A nanobody against a ribonuclease P protein

The starting design was a nanobody that sat against a helix, and the strands and loops beside it, of the ribonuclease P protein component from Gammaproteobacteria.

Starting binder: QVQLQESGGGLVQPGGSLRLSCAASGFTVSSYDMNWVRQAPGEGREWVSSIDSKGGSTYYADSVKGRFTIARDNVKNTLYLLMDSLKSDDTAVYYCARISYAGGDPENYSISWGQGTQVTVSS

Target: MPCAYTRQKRLTKTGEFNRVFLARNRIQDRLFSLVYAISDQERARLGLAIAKKNLRRAVDRNRVKRLTRESFRQSWGDLPALDIVVLAKKEVRLASNKQIFQSLESFWQKLMGK

The predicted pose of the binder on its target:
Amino acid sequence: MPCAYTRQKRLTKTGEFNRVFLARNRIQDRLFSLVYAISDQERARLGLAIAKKNLRRAVDRNRVKRLTRESFRQSWGDLPALDIVVLAKKEVRLASNKQIFQSLESFWQKLMGK
Amino acid sequence: QVQLQESGGGLVQPGGSLRLSCAASGFTVSSYDMNWVRQAPGEGREWVSSIDSKGGSTYYADSVKGRFTIARDNVKNTLYLLMDSLKSDDTAVYYCARISYAGGDPENYSISWGQGTQVTVSS
Repeated sequence: MPCAYTRQKRLTKTGEFNRVFLARNRIQDRLFSLVYAISDQERARLGLAIAKKNLRRAVDRNRVKRLTRESFRQSWGDLPALDIVVLAKKEVRLASNKQIFQSLESFWQKLMGK
Repeated sequence: QVQLQESGGGLVQPGGSLRLSCAASGFTVSSYDMNWVRQAPGEGREWVSSIDSKGGSTYYADSVKGRFTIARDNVKNTLYLLMDSLKSDDTAVYYCARISYAGGDPENYSISWGQGTQVTVSS
């Protein structure tokens, strides 16, 4: 249960996203861009920005959402208290599940200071 | 060309009030999420408040809830921050900001900033 992706672990409100974007902390690779800010909560939260223009098929968007949430869930206990928005680039459509997990894990390690 | 011009800052005593204005040109304020951000001396920028493009929902940092009100005037194309019960901790340069991702493409997000207006709360 503590690793579950719950509503308390989600960024959903416009103001929460705007606060993160306006902090201007950004890391990225070929598949994703992540923006983040120090959270006003005790633990990390995840927001997803999977634009239709980058992934036109719903099946592709749902796959990326599921993989991102699962990767975050697995790292959640070790992440610092950051609010994190994950933005998918169009290149993610052709990436394998393994490539997506490897990319996301690299990001979590960077955010942990590793 | 997108331009944002803040005004209304000044020197005020603790407990006082100010209204900041941000006149916008080159875009319609009601079409974007609009924000106030402040920067105190020697500090990073701190988000203060947002008003979203749909419905006009408003959001505030905990440090200003109950004291500050964000509003917009679509006829004048102007964003406002009404500041009440000012404290010395509110001393900062205040910026209005437009985020361009609103309703669109987070991959292409960008932030347009004004020049800022100084607010000083001092006895």

Numbering runs sequentially along each chain, without an antibody scheme. On the helix, target Asn18 made hydrogen bonds with binder Asn35, Ser50 and Tyr101, while target Leu22 lay among binder Asn35, Val37, Ile99, Ile111 and Trp113. The binder's CDR2 covered target Lys13 to Gly15, and its CDR3 reached across target Phe21 toward Leu87. All structures and binding effects here were predicted by computation, and none was measured.

1. The first candidate carried Y101G in CDR3. The tyrosine had hydrogen-bonded to target Asn18 and rested against Phe21. Computed against the starting design, the replacement was positive for binding and became the baseline. Glycine made no steady contact. Binder Pro106 moved from target Ala49 to Ser33, and binder Glu107 left target Lys89. These contacts did not explain the gain, though removing a rigid ring may have let the loop settle.

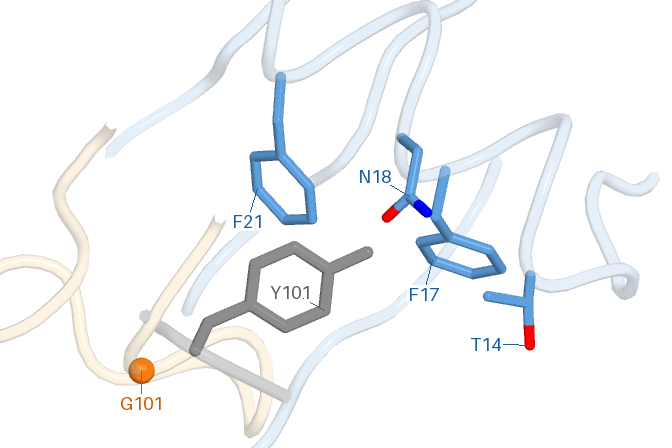
Y101G, with the old side chain in gray, the new residue in orange, and target Thr14, Phe17, Asn18 and Phe21 in blue. In every panel, a dashed line is a polar contact in that particular model; the discussion ignores those that don't recur across predictions.

2. E107V changed a CDR3 glutamate that now had no steady partner. The predicted change in binding was an increase, so the replacement joined Y101G in the baseline. Valine lay against target Leu87 and Lys89, and its backbone hydrogen-bonded to target Arg26. Binder Asp105 gained a hydrogen bond to target Asn54, binder Pro106 returned from target Ser33 to Ala49, and binder Tyr109 reached target Val35. A compact nonpolar group probably suited the leucine and the lysine's hydrocarbon stem, helping to seat the loop.

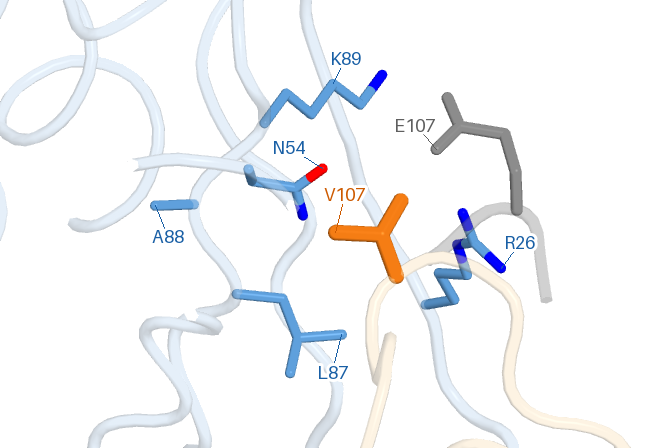
E107V near target Arg26, Asn54, Leu87 and Lys89, with the old binder laid onto the new pose.

3. N108D altered the next CDR3 residue, which had no lasting contact with the target. With it, predicted affinity fell, and the baseline stayed. Aspartate found no partner either, but the loop lost its hydrogen bonds to target Asn54 and Arg26 and its contact with Ala49. The effect was probably indirect, through loop shape.

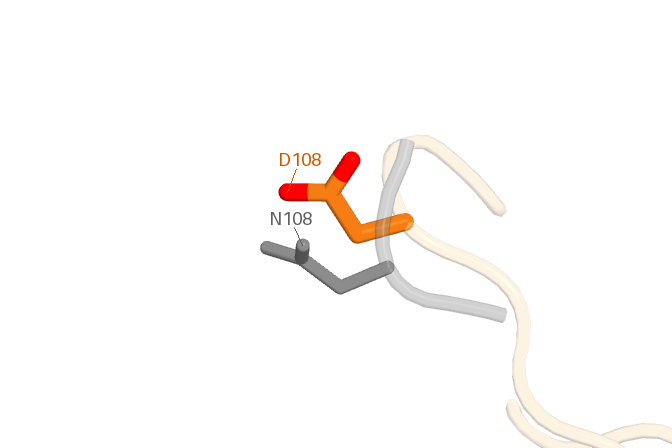
N108D, with no target residue close enough to be drawn.

4. I111W replaced a CDR3 isoleucine that touched target Leu22 and Arg24. So here was the verdict: this candidate was predicted to bind far worse than the baseline. Tryptophan touched target Phe21 and Leu22, but binder Asn35 and Ile99 both came away from that leucine, and Ile99 traded target Asn18 for Phe21. The large ring seemed to wedge apart a snug cluster.

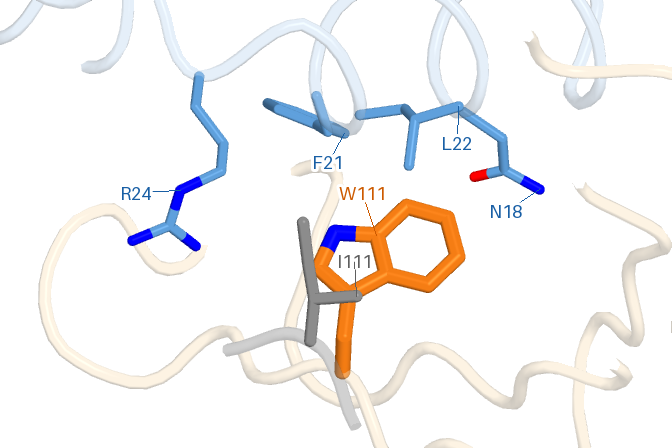
I111W beside target Asn18, Phe21, Leu22 and Arg24.

5. N35D changed the CDR1 asparagine that hydrogen-bonded to target Asn18 and leaned on Leu22. Against the baseline, the computed effect on binding was strongly negative. No reliable bound arrangement emerged. Aspartate has nearly the same shape, so the likely trouble was losing a hydrogen-bond donor and placing a charge beside a leucine.

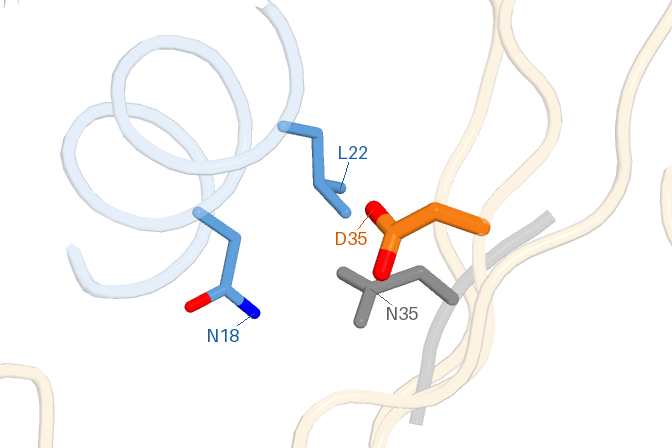
N35D with target Asn18 and Leu22.

6. I111E returned to the isoleucine lying against target Leu22 and Arg24. The modelled change in binding from the baseline was a large decrease. The binder could not be placed with confidence. Glutamate can pair with arginine, but nonpolar cover for the leucine presumably mattered more here.

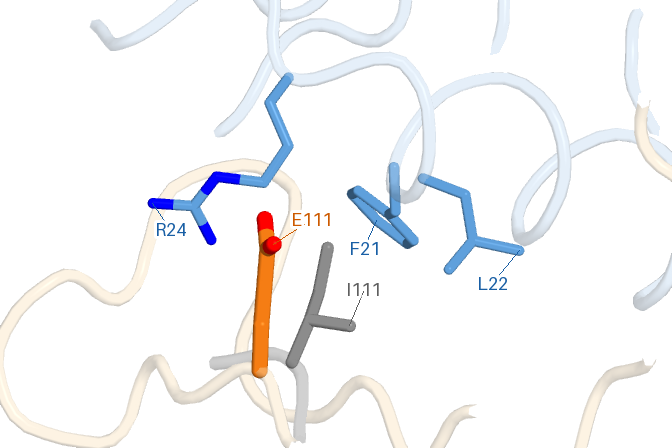
I111E laid onto the earlier design's pose, near target Phe21, Leu22 and Arg24.

7. N35P put proline where the binder's asparagine met target Asn18 and Leu22. With it, predicted affinity fell far below the baseline. Proline still touched the leucine but made no hydrogen bond to Asn18, and binder Asp105 lost its bond to target Asn54. Packing alone was apparently insufficient, and proline may also have strained the backbone.

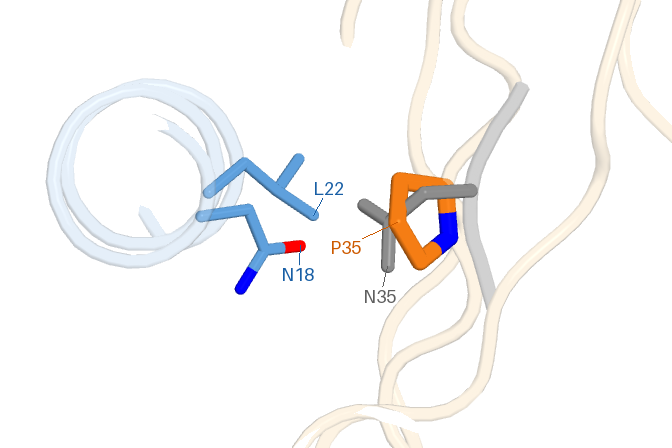
N35P beside target Asn18 and Leu22.

8. Y59S replaced the CDR2 tyrosine spanning target Lys13, Thr14 and Gly15. As it turned out, this candidate was expected to bind worse than the baseline. Serine only grazed Gly15. Glycine leaves a helix surface exposed, and a broad ring could probably cover that surface where a short side chain could not.

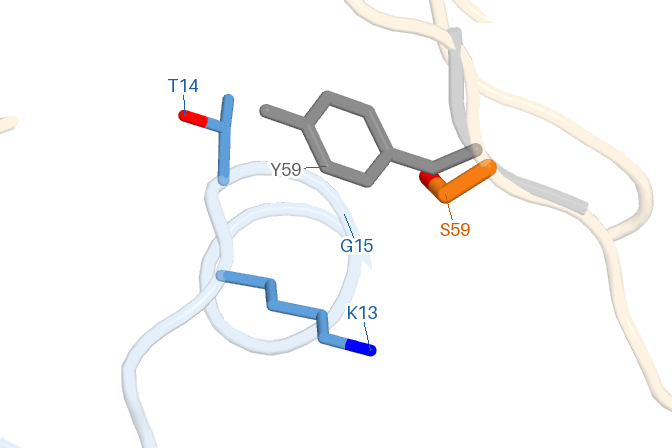
Y59S with target Lys13, Thr14 and Gly15.

9. Y109D changed a CDR3 tyrosine that touched target Phe21 and Val35 and hydrogen-bonded to the Phe21 backbone. Computed against the baseline, it was sharply negative for binding. The position of the binder became uncertain. A short, charged group was probably a poor match for two hydrophobic partners.

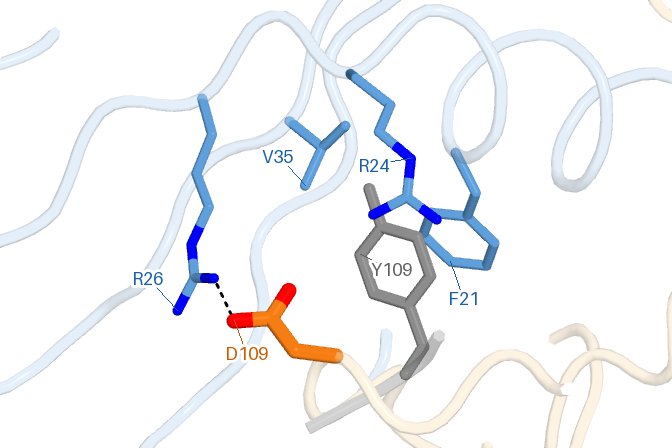
Y109D near target Phe21, Arg24, Arg26 and Val35.

10. D105Q replaced the CDR3 aspartate that hydrogen-bonded to target Asn54. The predicted change in binding from the baseline was a decrease. Glutamine merely brushed target Lys53, and binder Pro106 lost target Ala49 and Leu87. The short acid may have tethered CDR3 to this lysine-bearing loop, holding the proline in place.

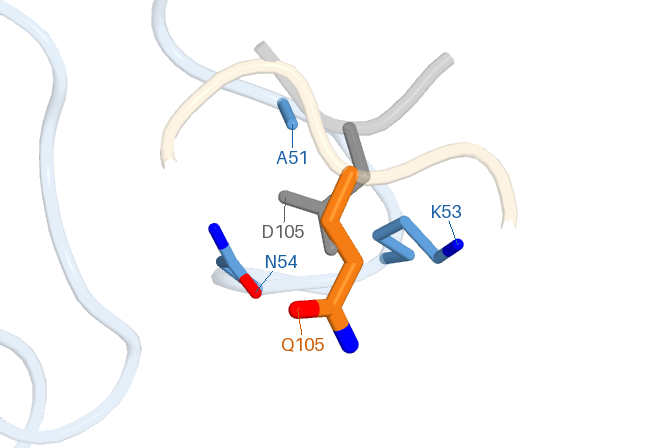
D105Q beside target Ala51, Lys53 and Asn54.

11. I99W changed the CDR3 isoleucine resting on target Asn18 and Leu22. With it, modelled affinity dropped far below the baseline. There was no dependable complex to inspect, but tryptophan was probably too bulky for this central spot against the helix.

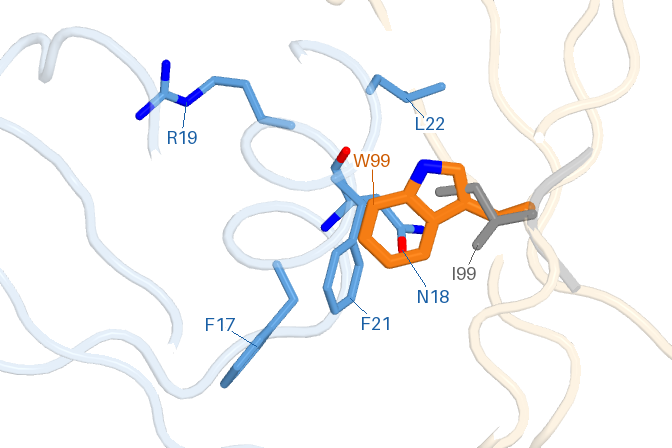
I99W laid onto the earlier design's pose, with target Asn18, Phe21 and Leu22.

12. N35Y put tyrosine in place of the asparagine that bonded to target Asn18 and touched Leu22. Here the answer was that the candidate was predicted to bind far worse than the baseline. No convincing placement was found. The ring likely overfilled the site and, like aspartate and proline, could not supply the small amide's hydrogen bonding.

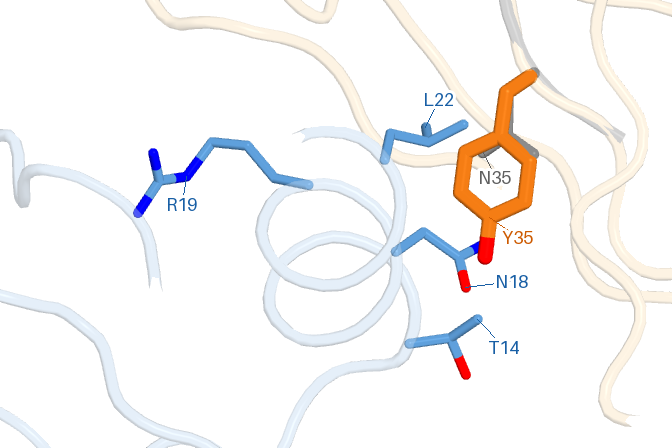
N35Y laid onto the earlier design's pose, near target Thr14, Asn18, Arg19 and Leu22.

13. Y109N revisited the tyrosine that engaged target Phe21 and Val35. Relative to the baseline, the computed effect on binding was heavily negative. Again the bound arrangement was unresolved. Because asparagine is neutral, this suggested that charge alone had not caused the aspartate result.

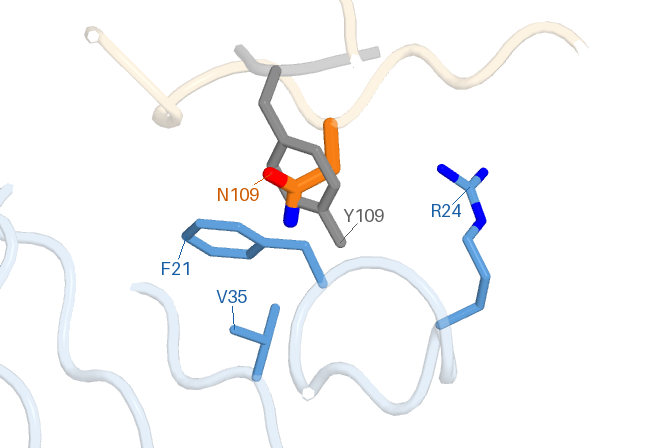
Y109N with target Phe21, Arg24 and Val35.

14. Y109F removed just the hydroxyl from that tyrosine, which had hydrogen-bonded to the backbone of target Phe21. The predicted change in binding from the baseline was a decrease. Phenylalanine stayed against Phe21 but lost both the hydrogen bond and target Val35. Binder Asp105 exchanged its bond to target Asn54 for a salt bridge with Lys53. The hydroxyl thus appeared to contribute something beyond the ring.

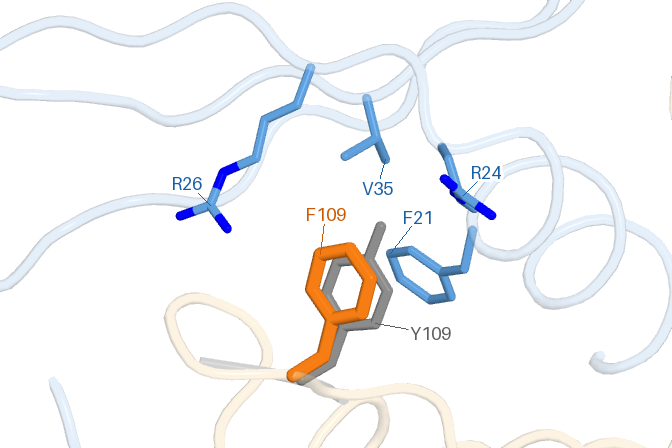
Y109F beside target Phe21, Arg24, Arg26 and Val35.

15. Y109L placed leucine where the tyrosine met target Phe21 and Val35. With it, expected affinity fell steeply from the baseline. Leucine kept only the Phe21 packing. Binder Ile99 also reached that residue, but CDR3 lost its hold on target Asn54, Ala49 and Arg26. Hydrophobicity alone did not seem enough to keep the loop seated.

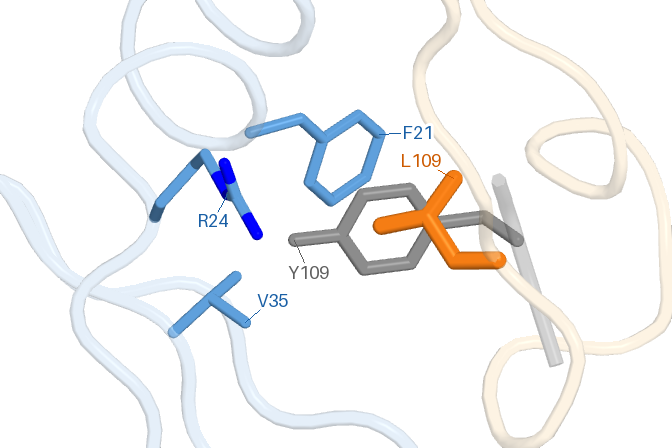
Y109L near target Phe21, Arg24 and Val35.

16. G101M changed the CDR3 glycine introduced earlier, which had no steady target contact. So here was the result: this candidate was predicted to bind better, and it became the baseline, with Val107 retained. Methionine lay against target Phe21, while binder Ala102 gave up that contact. A flexible nonpolar chain may have covered the ring without the constraints imposed by the original tyrosine.

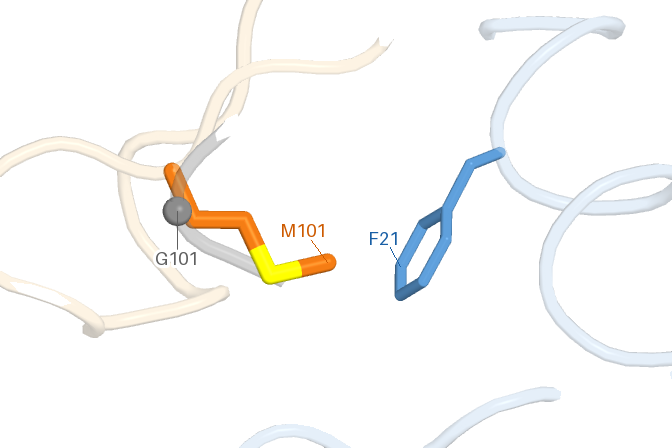
G101M with target Phe21.

17. S50Q replaced the CDR2 serine that hydrogen-bonded to target Asn18. Computed against the new baseline, it was strongly negative for binding. No trustworthy complex resulted. Glutamine can also form hydrogen bonds, so its extra length in a tight space was the likelier problem.

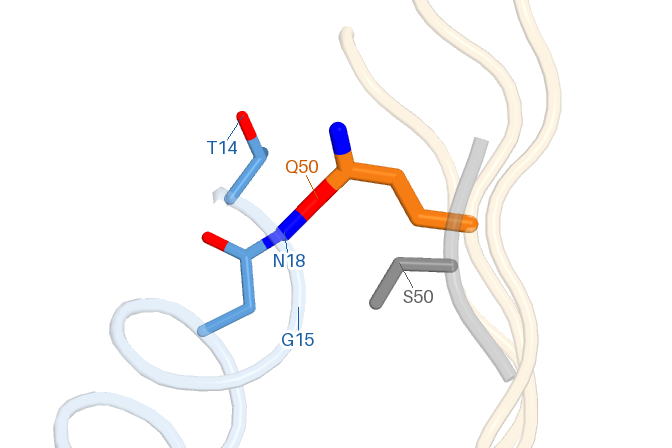
S50Q beside target Thr14, Gly15 and Asn18.

18. Y109Q replaced the tyrosine still bonded to the target's Phe21 backbone and touching its Phe21 and Val35. The modelled change in binding from the baseline was a large decrease. Glutamine retained only the packing against Phe21. Its flexible amide apparently could not stand in for a hydroxyl held on a rigid ring.

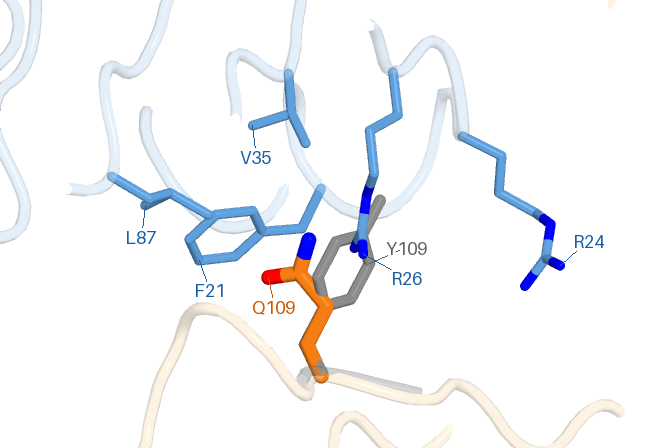
Y109Q with target Phe21, Arg24, Arg26, Val35 and Leu87.

19. Y109V put valine at the same site, where tyrosine contacted target Phe21 and Val35. With it, predicted affinity fell, and the baseline stayed. Valine touched only Phe21, and binder Asp52 lost target Thr14. The missing hydrogen bond and reach probably accounted for the loss, though the contacts did not settle why valine cost less than leucine had on the earlier baseline.

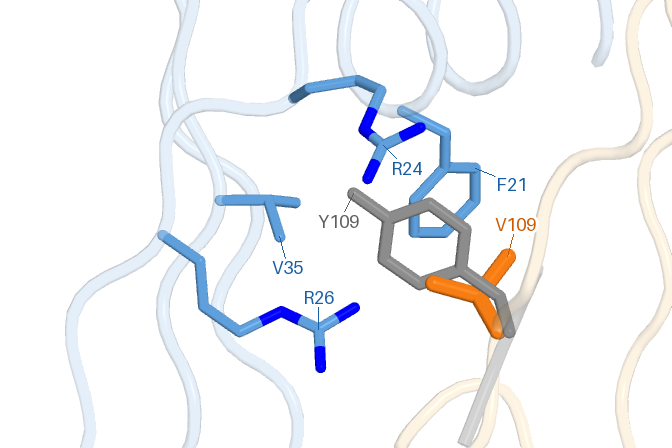
Y109V near target Phe21, Arg24, Arg26 and Val35.

The best design overall was candidate 16, which differed from the start by Y101M and E107V. It was predicted to bind far better than the starting design, and its interface was modelled with confidence.

Final binder: QVQLQESGGGLVQPGGSLRLSCAASGFTVSSYDMNWVRQAPGEGREWVSSIDSKGGSTYYADSVKGRFTIARDNVKNTLYLLMDSLKSDDTAVYYCARISMAGGDPVNYSISWGQGTQVTVSS

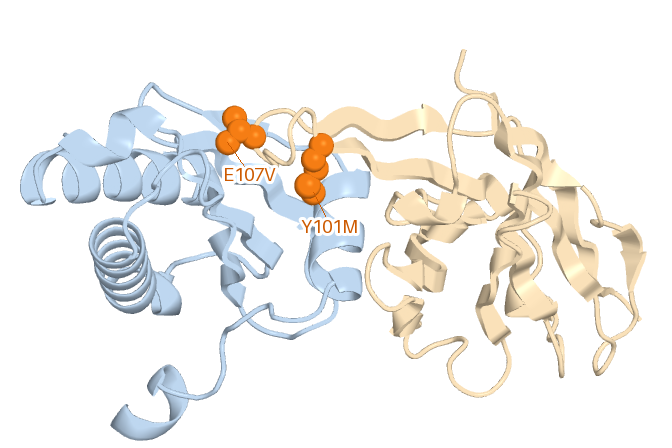
The whole final complex, with the target in pale blue, the binder in pale orange, and the side chains from Y101M and E107V as orange spheres.

What, then, did this target want? At its helix, the predictions favored a close fit around Asn18 and Leu22. That meant small, neutral hydrogen-bonding side chains at binder Asn35 and Ser50, and medium-sized nonpolar ones at binder Ile99 and Ile111. The broad ring of binder Tyr59 was preferred to serine over target Lys13 to Gly15.

Around target Phe21, the predictions favored a flexible methionine at binder position 101 and tyrosine at 109, whose combination of packing and hydrogen bonding no tested replacement matched. Further along the interface, they favored binder Val107 against target Leu87 and Lys89, and binder Asp105 beside target Asn54, with binder Pro106 resting on target Ala49 and Leu87.

The predictions argued against extra bulk at binder positions 35, 50, 99 and 111, proline at 35, and giving up the tyrosine at 109. They also disfavored new negative charges at 35, 108, 109 and 111, even though the target site was rich in lysine and arginine.